Interviewer: One residue stands out at this site: an aspartate in a loop, with several binder side chains gathered around it. What is the target, and what is the binder?

Designer: The target is a putative NADH dehydrogenase [ubiquinone] 1 alpha subcomplex assembly factor 3 from Vitreoscilla, possibly one domain of it. The binder is a nanobody, numbered here sequentially along the chain, not by an antibody scheme. Everything about binding here, structures and outcomes alike, is computed, not measured.

Interviewer: Here are the two starting sequences.
Target: MDFTEHNQGDVFRVDAYDAGSIEVAGQTYTQAILVKNNQVLPLDLATCQEMTEELLSELLQQSHQPELIVVGTGNKQQFLPPKLQVLIAKNRIGLEMMATPAACRTFNILLSEDRKVWAILWPTQAS
Starting nanobody: QVQLVESGGGLVQAGGSLRLSCAASGALSRFNYMTWFRQAPGKEREFVAAVNIPKDRTTYLPSVKGRFTISRDNAKNTVYLQMSSLKPEDTAVYYCGGTKRYGLLPASYFDYWGQGTQVTVSS

In silico complex, binder last:
């Protein structure tokens, strides 16, 4: 089930984030999520290294491709597996990987500029 | 072909507890996920909980986290949903589902479904 029953023109942005959680469209998520257009898709991935070519390809096939994917990898910047970076580049999609707080802010700025952007976000962990 | 059969539904007072069971006709290890969804009258199916079978990792709808627990017994090919602190808004038909897909939990990614079991929580 998709997470919105509001209007079709709404574009979801990150409303808040805290240790262990990310809030989008009035819902709180404690696991990895993909935020695209007016949809939030929970992902059963503990870290960005658990992403696979098969899963990413399926996500790209489901909807119009973004211009850019912003990845928030948790407390500090990590990198997607190299094969995924190549796949994204082959699709002519930009990729930015950073710690999740920075990713949330970057994603919201890009949305305010009417850019076609996705966010893949892992919540931070409390220290 | 795997069949899923739910049981354990019924009428319960608010604040009460109930355990649902989902018996599979084959080994749970054939799946990447087993899940519980629910559907109230006039609404679409709503995700409740899932277990990642190979990794033994659980995911919950935020509104049930801390109240519901998904678990399994591999020897009995059975998945459970232990529900506590039940509220009237938990009233629904609960469905057990299974899939071999990876990383995705929305209902459209599940290929196997049971017939459902009714849970009614009175105020």
Which contacts does the model show at the outset?

Designer: The aspartate is the target's Asp44. The binder's Tyr33, Asn52 and Arg57 all hydrogen-bond there, and Gly103 pairs with it backbone to backbone. Nearby, a target helix offers Glu50, Leu55, Glu58 and Gln62. Binder Lys55 and Arg57 form salt bridges with Glu50, Arg101 forms one with Glu58, Tyr102 and Leu104 cover greasy surface, and Tyr109 hydrogen-bonds to Gln62. This design is the first reference; a variant replaces it only by ranking better.

Interviewer: The first step is Y33N/R101Y, in CDR1 and CDR3. How does it fare?

Designer: It comes out far behind in the prediction, so the reference stays. Tyr33 packs on and hydrogen-bonds to Asp44, while Arg101 pairs with Glu58. With both replaced, the model finds no placement it trusts, so new contacts can't be read. Losing the positive charge opposite Glu58 probably hurts, but the pair can't be separated.

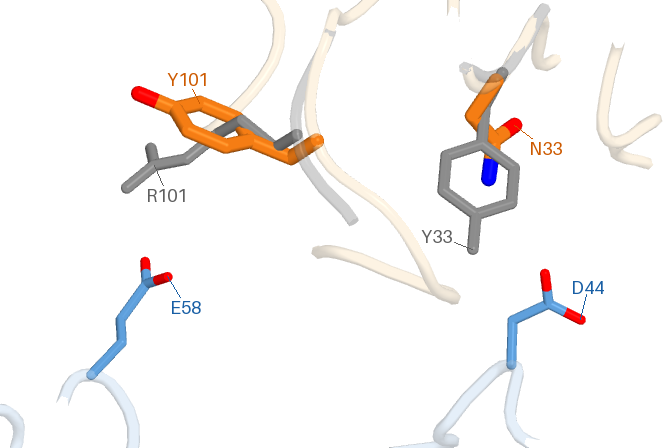
Y33N and R101Y laid onto the earlier design's pose, with old side chains gray, new ones orange, and target residues Asp44 and Glu58 blue. Here and below, any dashes link polar atoms that lie close in one sampled model; some don't hold up in repeat predictions, and the text doesn't count them.

Interviewer: Next, G103H/Y109K, both in CDR3.

Designer: The calculation strongly disfavors it, and the reference is unchanged. Gly103 shares a backbone hydrogen bond with Asp44, and Tyr109 reaches Gln62. The variant has no dependable pose. One plausible reason is that histidine brings bulk where glycine has no side chain, though Y109K may share the blame.

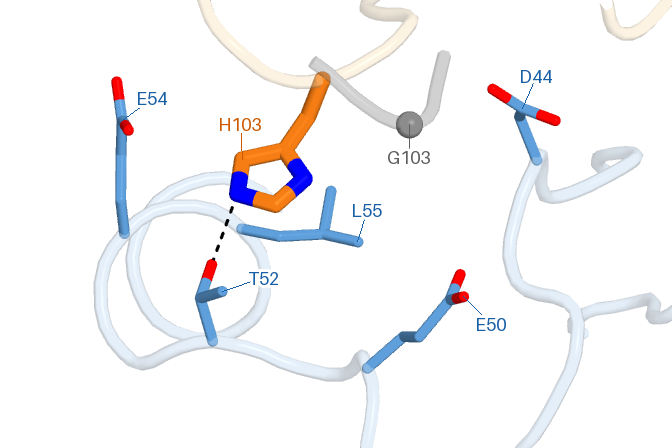
G103H beside target residues Asp44, Glu50, Thr52, Glu54 and Leu55.

Interviewer: N52K/R57K puts two lysines in CDR2. What happens?

Designer: It ranks far worse and is dropped. Asn52 hydrogen-bonds to Asp44. Arg57 does more: it hydrogen-bonds to Asp44's backbone and forms salt bridges with Asp44 and Glu50. The lysines' contacts are too uncertain to describe. Since lysine keeps arginine's positive charge, charge alone does not seem to be enough here.

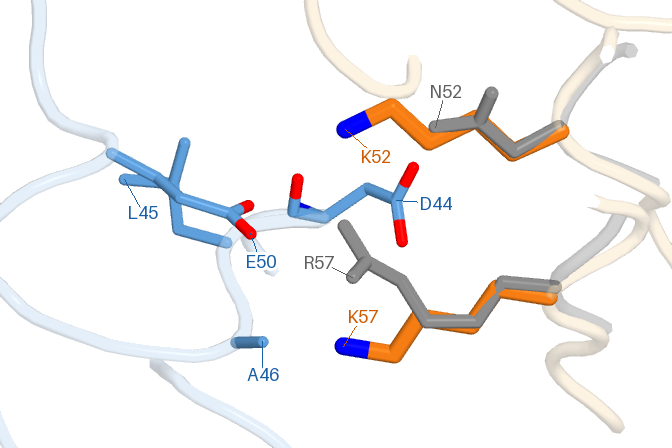
N52K and R57K laid onto the earlier design's pose, near target residues Asp44, Leu45, Ala46 and Glu50.

Interviewer: And R57G/Y102D, one mutation in CDR2 and one in CDR3?

Designer: Far behind again in the prediction; the reference stands. R57G removes the charge facing Asp44 and Glu50. Tyr102 packs on Leu45 and Thr52 and hydrogen-bonds to Glu50's backbone, and Y102D replaces that aromatic ring with a small acid. A negative charge near Glu50 is likely unwelcome, but the model gives no reliable pose to confirm it.

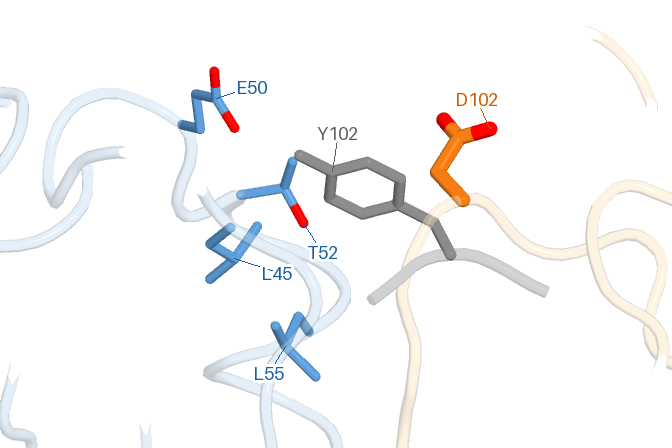
Y102D near target residues Leu45, Glu50, Thr52 and Leu55.

Interviewer: The next step is R30S/P106T, in CDR1 and CDR3.

Designer: This one comes out ahead in the prediction and becomes the reference. The contacts do not explain why. Neither Arg30 nor Pro106 has a steady contact beforehand; Ser30 gains none, and Thr106 only grazes the target's Leu41. Tyr109 even loses its hydrogen bond to Gln62 in this model. Which mutation helps remains open.

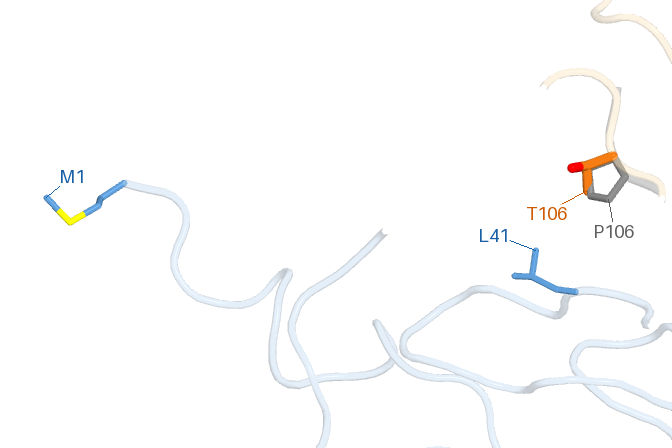
P106T near target residues Met1 and Leu41.

Interviewer: From that new reference, Y102F/G103L changes two neighbors in CDR3.

Designer: It ranks far worse, so Ser30 and Thr106 stay with Tyr102 and Gly103. Phenylalanine keeps the ring of Tyr102 but lacks the polar group that hydrogen-bonds to Glu50's backbone. Leucine adds bulk at Gly103, which pairs with Asp44. Either could be the problem, and the model settles on no trustworthy pose that would tell them apart.

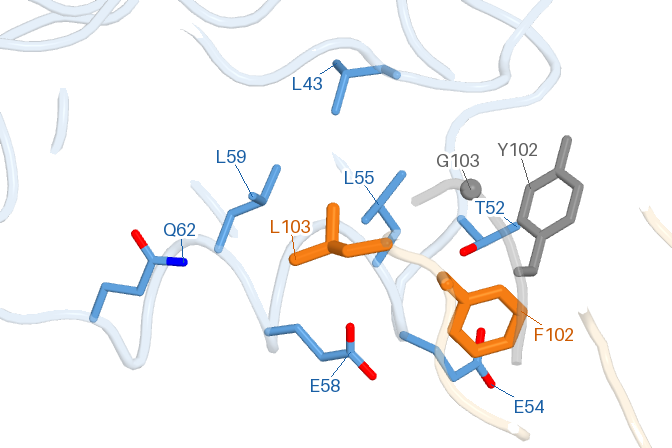
Y102F and G103L near target residues Leu43, Thr52, Glu54, Leu55, Glu58, Leu59 and Gln62.

Interviewer: Then N32D/Y33H, side by side in CDR1.

Designer: The calculation favors it, and it becomes the reference. His33 keeps both of Tyr33's contacts with Asp44, the packing and the hydrogen bond. Asp32, like Asn32, has no steady contact. Elsewhere Tyr102 now packs on Leu55 and Leu105 on Pro42, while Leu104 lets go of Leu43. Those gains may contribute, but the two mutations can't be credited separately.

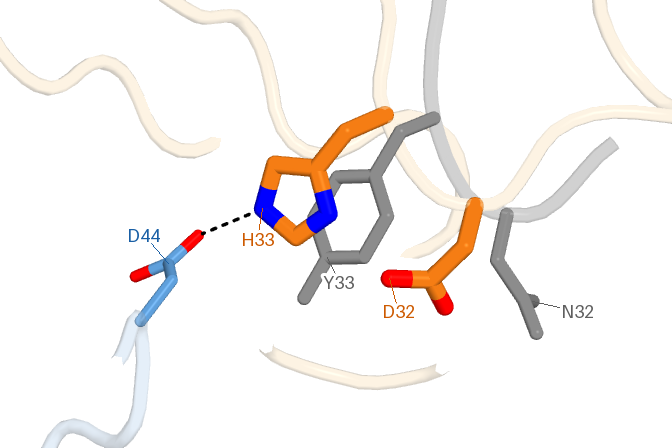
N32D and Y33H near the target's Asp44.

Interviewer: H33Y/Y102F returns tyrosine to position 33 and tries phenylalanine at 102. Does it hold up?

Designer: No, it is strongly disfavored by the calculation, and His33 and Tyr102 remain. Tyr33 makes the same kinds of contact with Asp44 as His33. The visible loss is at 102: Phe102 still packs on Leu45 and Thr52, but drops its packing on Glu50 and Leu55 and the hydrogen bond to Glu50's backbone. Leu105 also leaves Pro42. The missing polar group at 102 is a likely factor, not an isolated one.

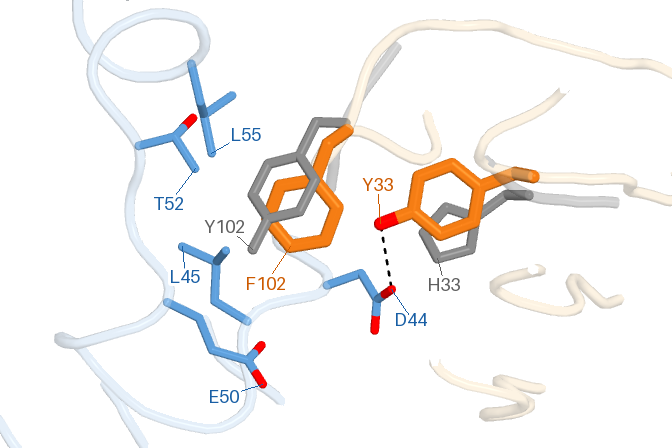
H33Y and Y102F near target residues Asp44, Leu45, Glu50, Thr52 and Leu55.

Interviewer: What about K55E/T59A in CDR2?

Designer: It ranks far worse, and the reference is kept. Lys55 packs on Glu50, so K55E would set one acid against another, and that repulsion is the likeliest trouble. Thr59 makes only light contact with Gln31 and Asp44. The variant's own contacts are not predicted reliably, so T59A can't be cleared or blamed.

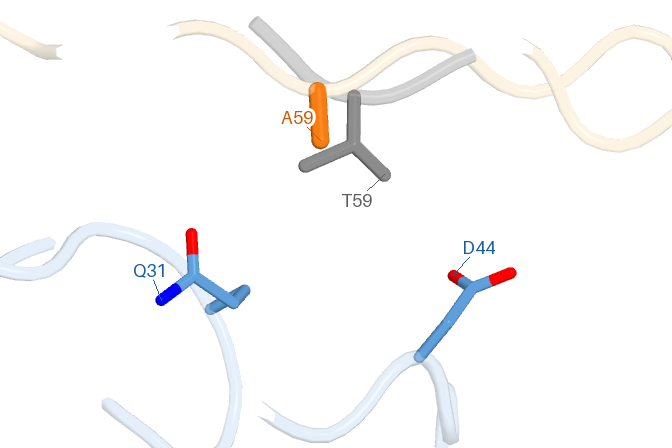
T59A near target residues Gln31 and Asp44.

Interviewer: Y102P/T106I, both in CDR3?

Designer: It falls far behind in the prediction, leaving the reference in place. Ile106 still packs on Leu41, as Thr106 does, and Leu104 adds packing on Leu41 and Leu59. But Pro102 has only faint contact with Thr52, Glu54 and Leu55, where Tyr102 packs broadly and hydrogen-bonds to Glu50's backbone. Losing the large aromatic side chain probably outweighs the greasy gains.

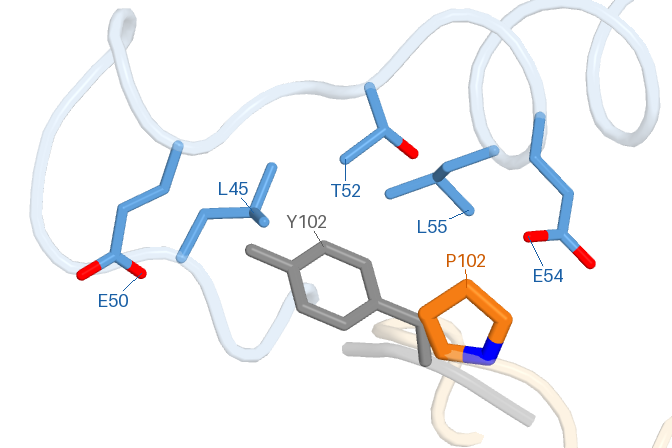
Y102P near target residues Leu45, Glu50, Thr52, Glu54 and Leu55.

Interviewer: R101P/Y109W is another CDR3 pair.

Designer: It is heavily disfavored by the calculation and not carried forward. Arg101 holds a salt bridge with Glu58, which uncharged proline can't replace. Tyr109, in the current reference, both packs on and hydrogen-bonds to Gln62; tryptophan is aromatic too, but larger. With no confident placement for the variant, the share of each mutation is unknown.

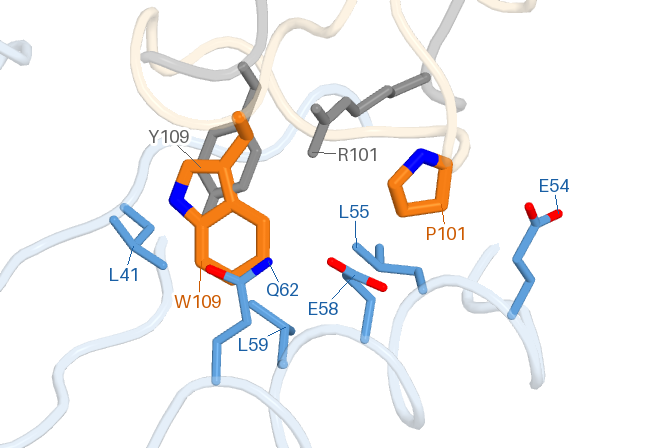
R101P and Y109W near target residues Leu41, Glu54, Leu55, Glu58, Leu59 and Gln62.

Interviewer: T59P/G103Y next, spanning CDR2 and CDR3.

Designer: It ranks far worse, and the reference stays put. Thr59 only brushes Gln31 and Asp44, whereas Gly103 makes its backbone hydrogen bond with Asp44. A large tyrosine at 103 may crowd that close approach. Still, the model can't place this variant securely, and T59P comes along with it.

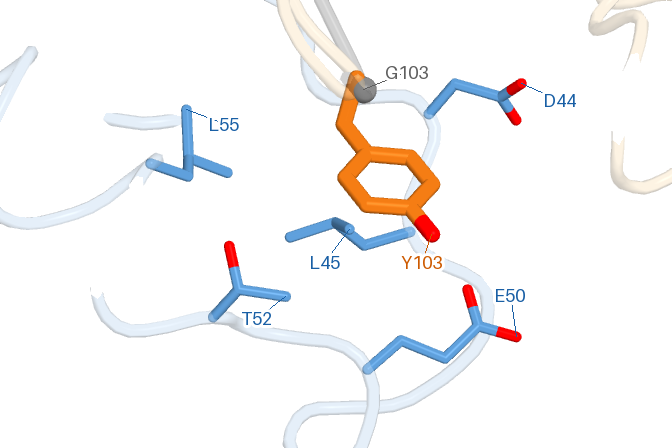
G103Y near target residues Asp44, Leu45, Glu50, Thr52 and Leu55.

Interviewer: D32N/T106V restores asparagine at 32 and puts valine at 106. Better or worse?

Designer: It comes out behind in the prediction, though less severely than many others, so Asp32 and Thr106 remain. Position 32 touches nothing steadily either way, and Val106 packs on Leu41 just as Thr106 does. Asn52 gains packing on Asp44, and Leu104 on Leu41 and Leu43. Against that, Tyr102 loses its hydrogen bond to Glu50's backbone and its packing on Leu55, which may be what costs it.

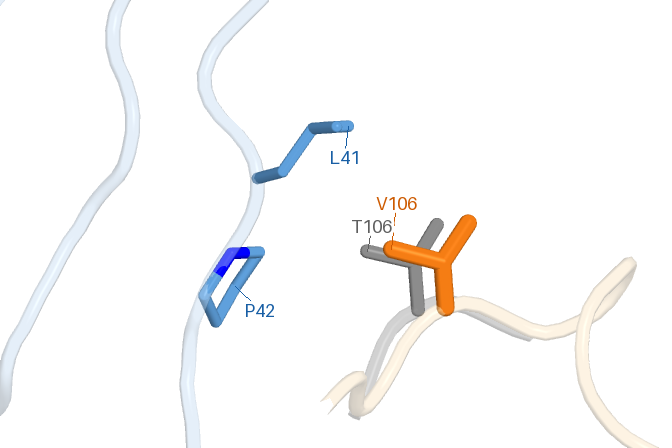
T106V near target residues Leu41 and Pro42.

Interviewer: And L105I/Y109F, two conservative swaps in CDR3?

Designer: It ranks worse, again not by the widest margin, and the reference holds. Ile105 still packs on Pro42 and Asp44. Phe109 packs on Leu41 and Gln62 but can't keep the hydrogen bond to Gln62, a probable cost. Hydrogen bonds from His33 to Asp44 and from Tyr102 to Glu50's backbone also vanish, as does Tyr102's packing on Leu55. New packing by Asn52 on Asp44 and Leu104 on Glu58 does not make up for it.

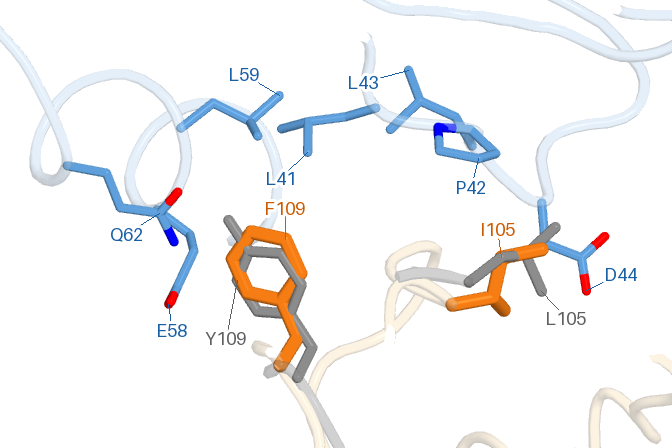
L105I and Y109F near target residues Leu41, Pro42, Leu43, Asp44, Glu58, Leu59 and Gln62.

Interviewer: G103R/Y109E adds one charge of each sign to CDR3. Where does that lead?

Designer: Far behind in the prediction; the reference is unchanged. Arg103 does form a salt bridge with Glu58, but Arg101 loses its own. Glu109 sits close to Glu58, and like charges probably repel. The whole pose shifts: Phe47 packs on Pro42, Pro62 on Tyr29, and Lys65 hydrogen-bonds to Thr30, while His33's packing on Asp44 and Tyr102's hydrogen bond to Glu50's backbone disappear.

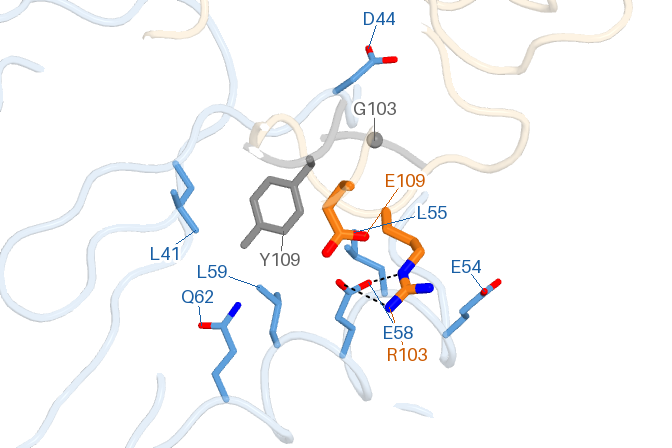
G103R and Y109E near target residues Leu41, Asp44, Glu54, Leu55, Glu58, Leu59 and Gln62.

Interviewer: R57K/L105A pairs a CDR2 mutation with a CDR3 one.

Designer: The calculation strongly disfavors it, so Arg57 and Leu105 stay. Arg57 serves both Asp44 and Glu50, and lysine again fails to stand in for it. Leu105 packs on Pro42 and Asp44, and alanine offers much less surface. Either loss could matter; the predicted pose is too unsure to say.

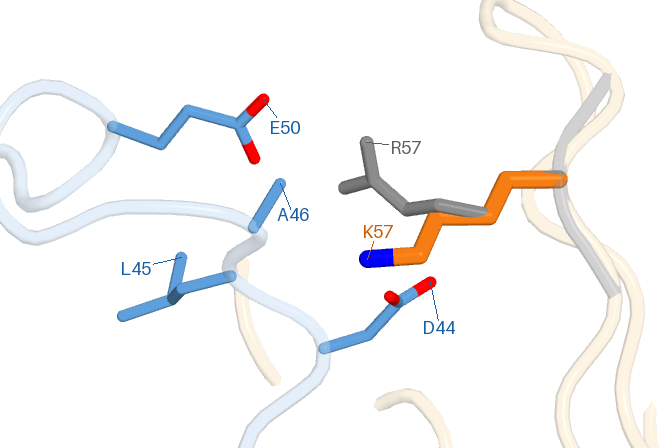
R57K laid onto the earlier design's pose, near target residues Asp44, Leu45, Ala46 and Glu50.

Interviewer: Which design stands as the overall best?

Designer: The reference carrying R30S/P106T and N32D/Y33H, which ranks far better than the start in the prediction.
Final nanobody: QVQLVESGGGLVQAGGSLRLSCAASGALSSFDHMTWFRQAPGKEREFVAAVNIPKDRTTYLPSVKGRFTISRDNAKNTVYLQMSSLKPEDTAVYYCGGTKRYGLLTASYFDYWGQGTQVTVSS

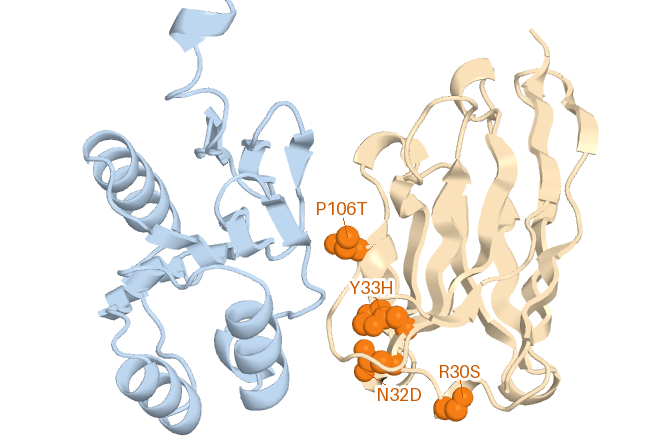
The whole final complex, target pale blue and binder pale orange, with the side chains that differ from the start as orange spheres.

Interviewer: So what does this target want from a binder?

Designer: The predictions favor polar and positive side chains around Asp44 and Glu50. Arginine suits position 57, where glycine and lysine both appear in far weaker variants. Position 33 accepts tyrosine or histidine as a partner for Asp44, with histidine in the best design. Asn52 and Lys55 look worth keeping, though each is tested only once, and Arg101 matches Glu58.

Position 102 wants tyrosine, which combines a broad ring with a hydrogen bond; aspartate, phenylalanine and proline all fare badly there. Position 103 wants glycine, as every larger residue tried comes with a steep drop. Tyrosine also looks best at 109, with phenylalanine in a milder loss than lysine, tryptophan or glutamate. Leu104 and Leu105 supply greasy packing, and a small threonine at 106 serves well beside Leu41.

What to avoid is added acid facing Glu50 or Glu58, and bulk at 103. These lessons keep some doubt, because every mutation arrives with a partner, and the benefits seen with Ser30 and Asp32 have no explanation in the contacts.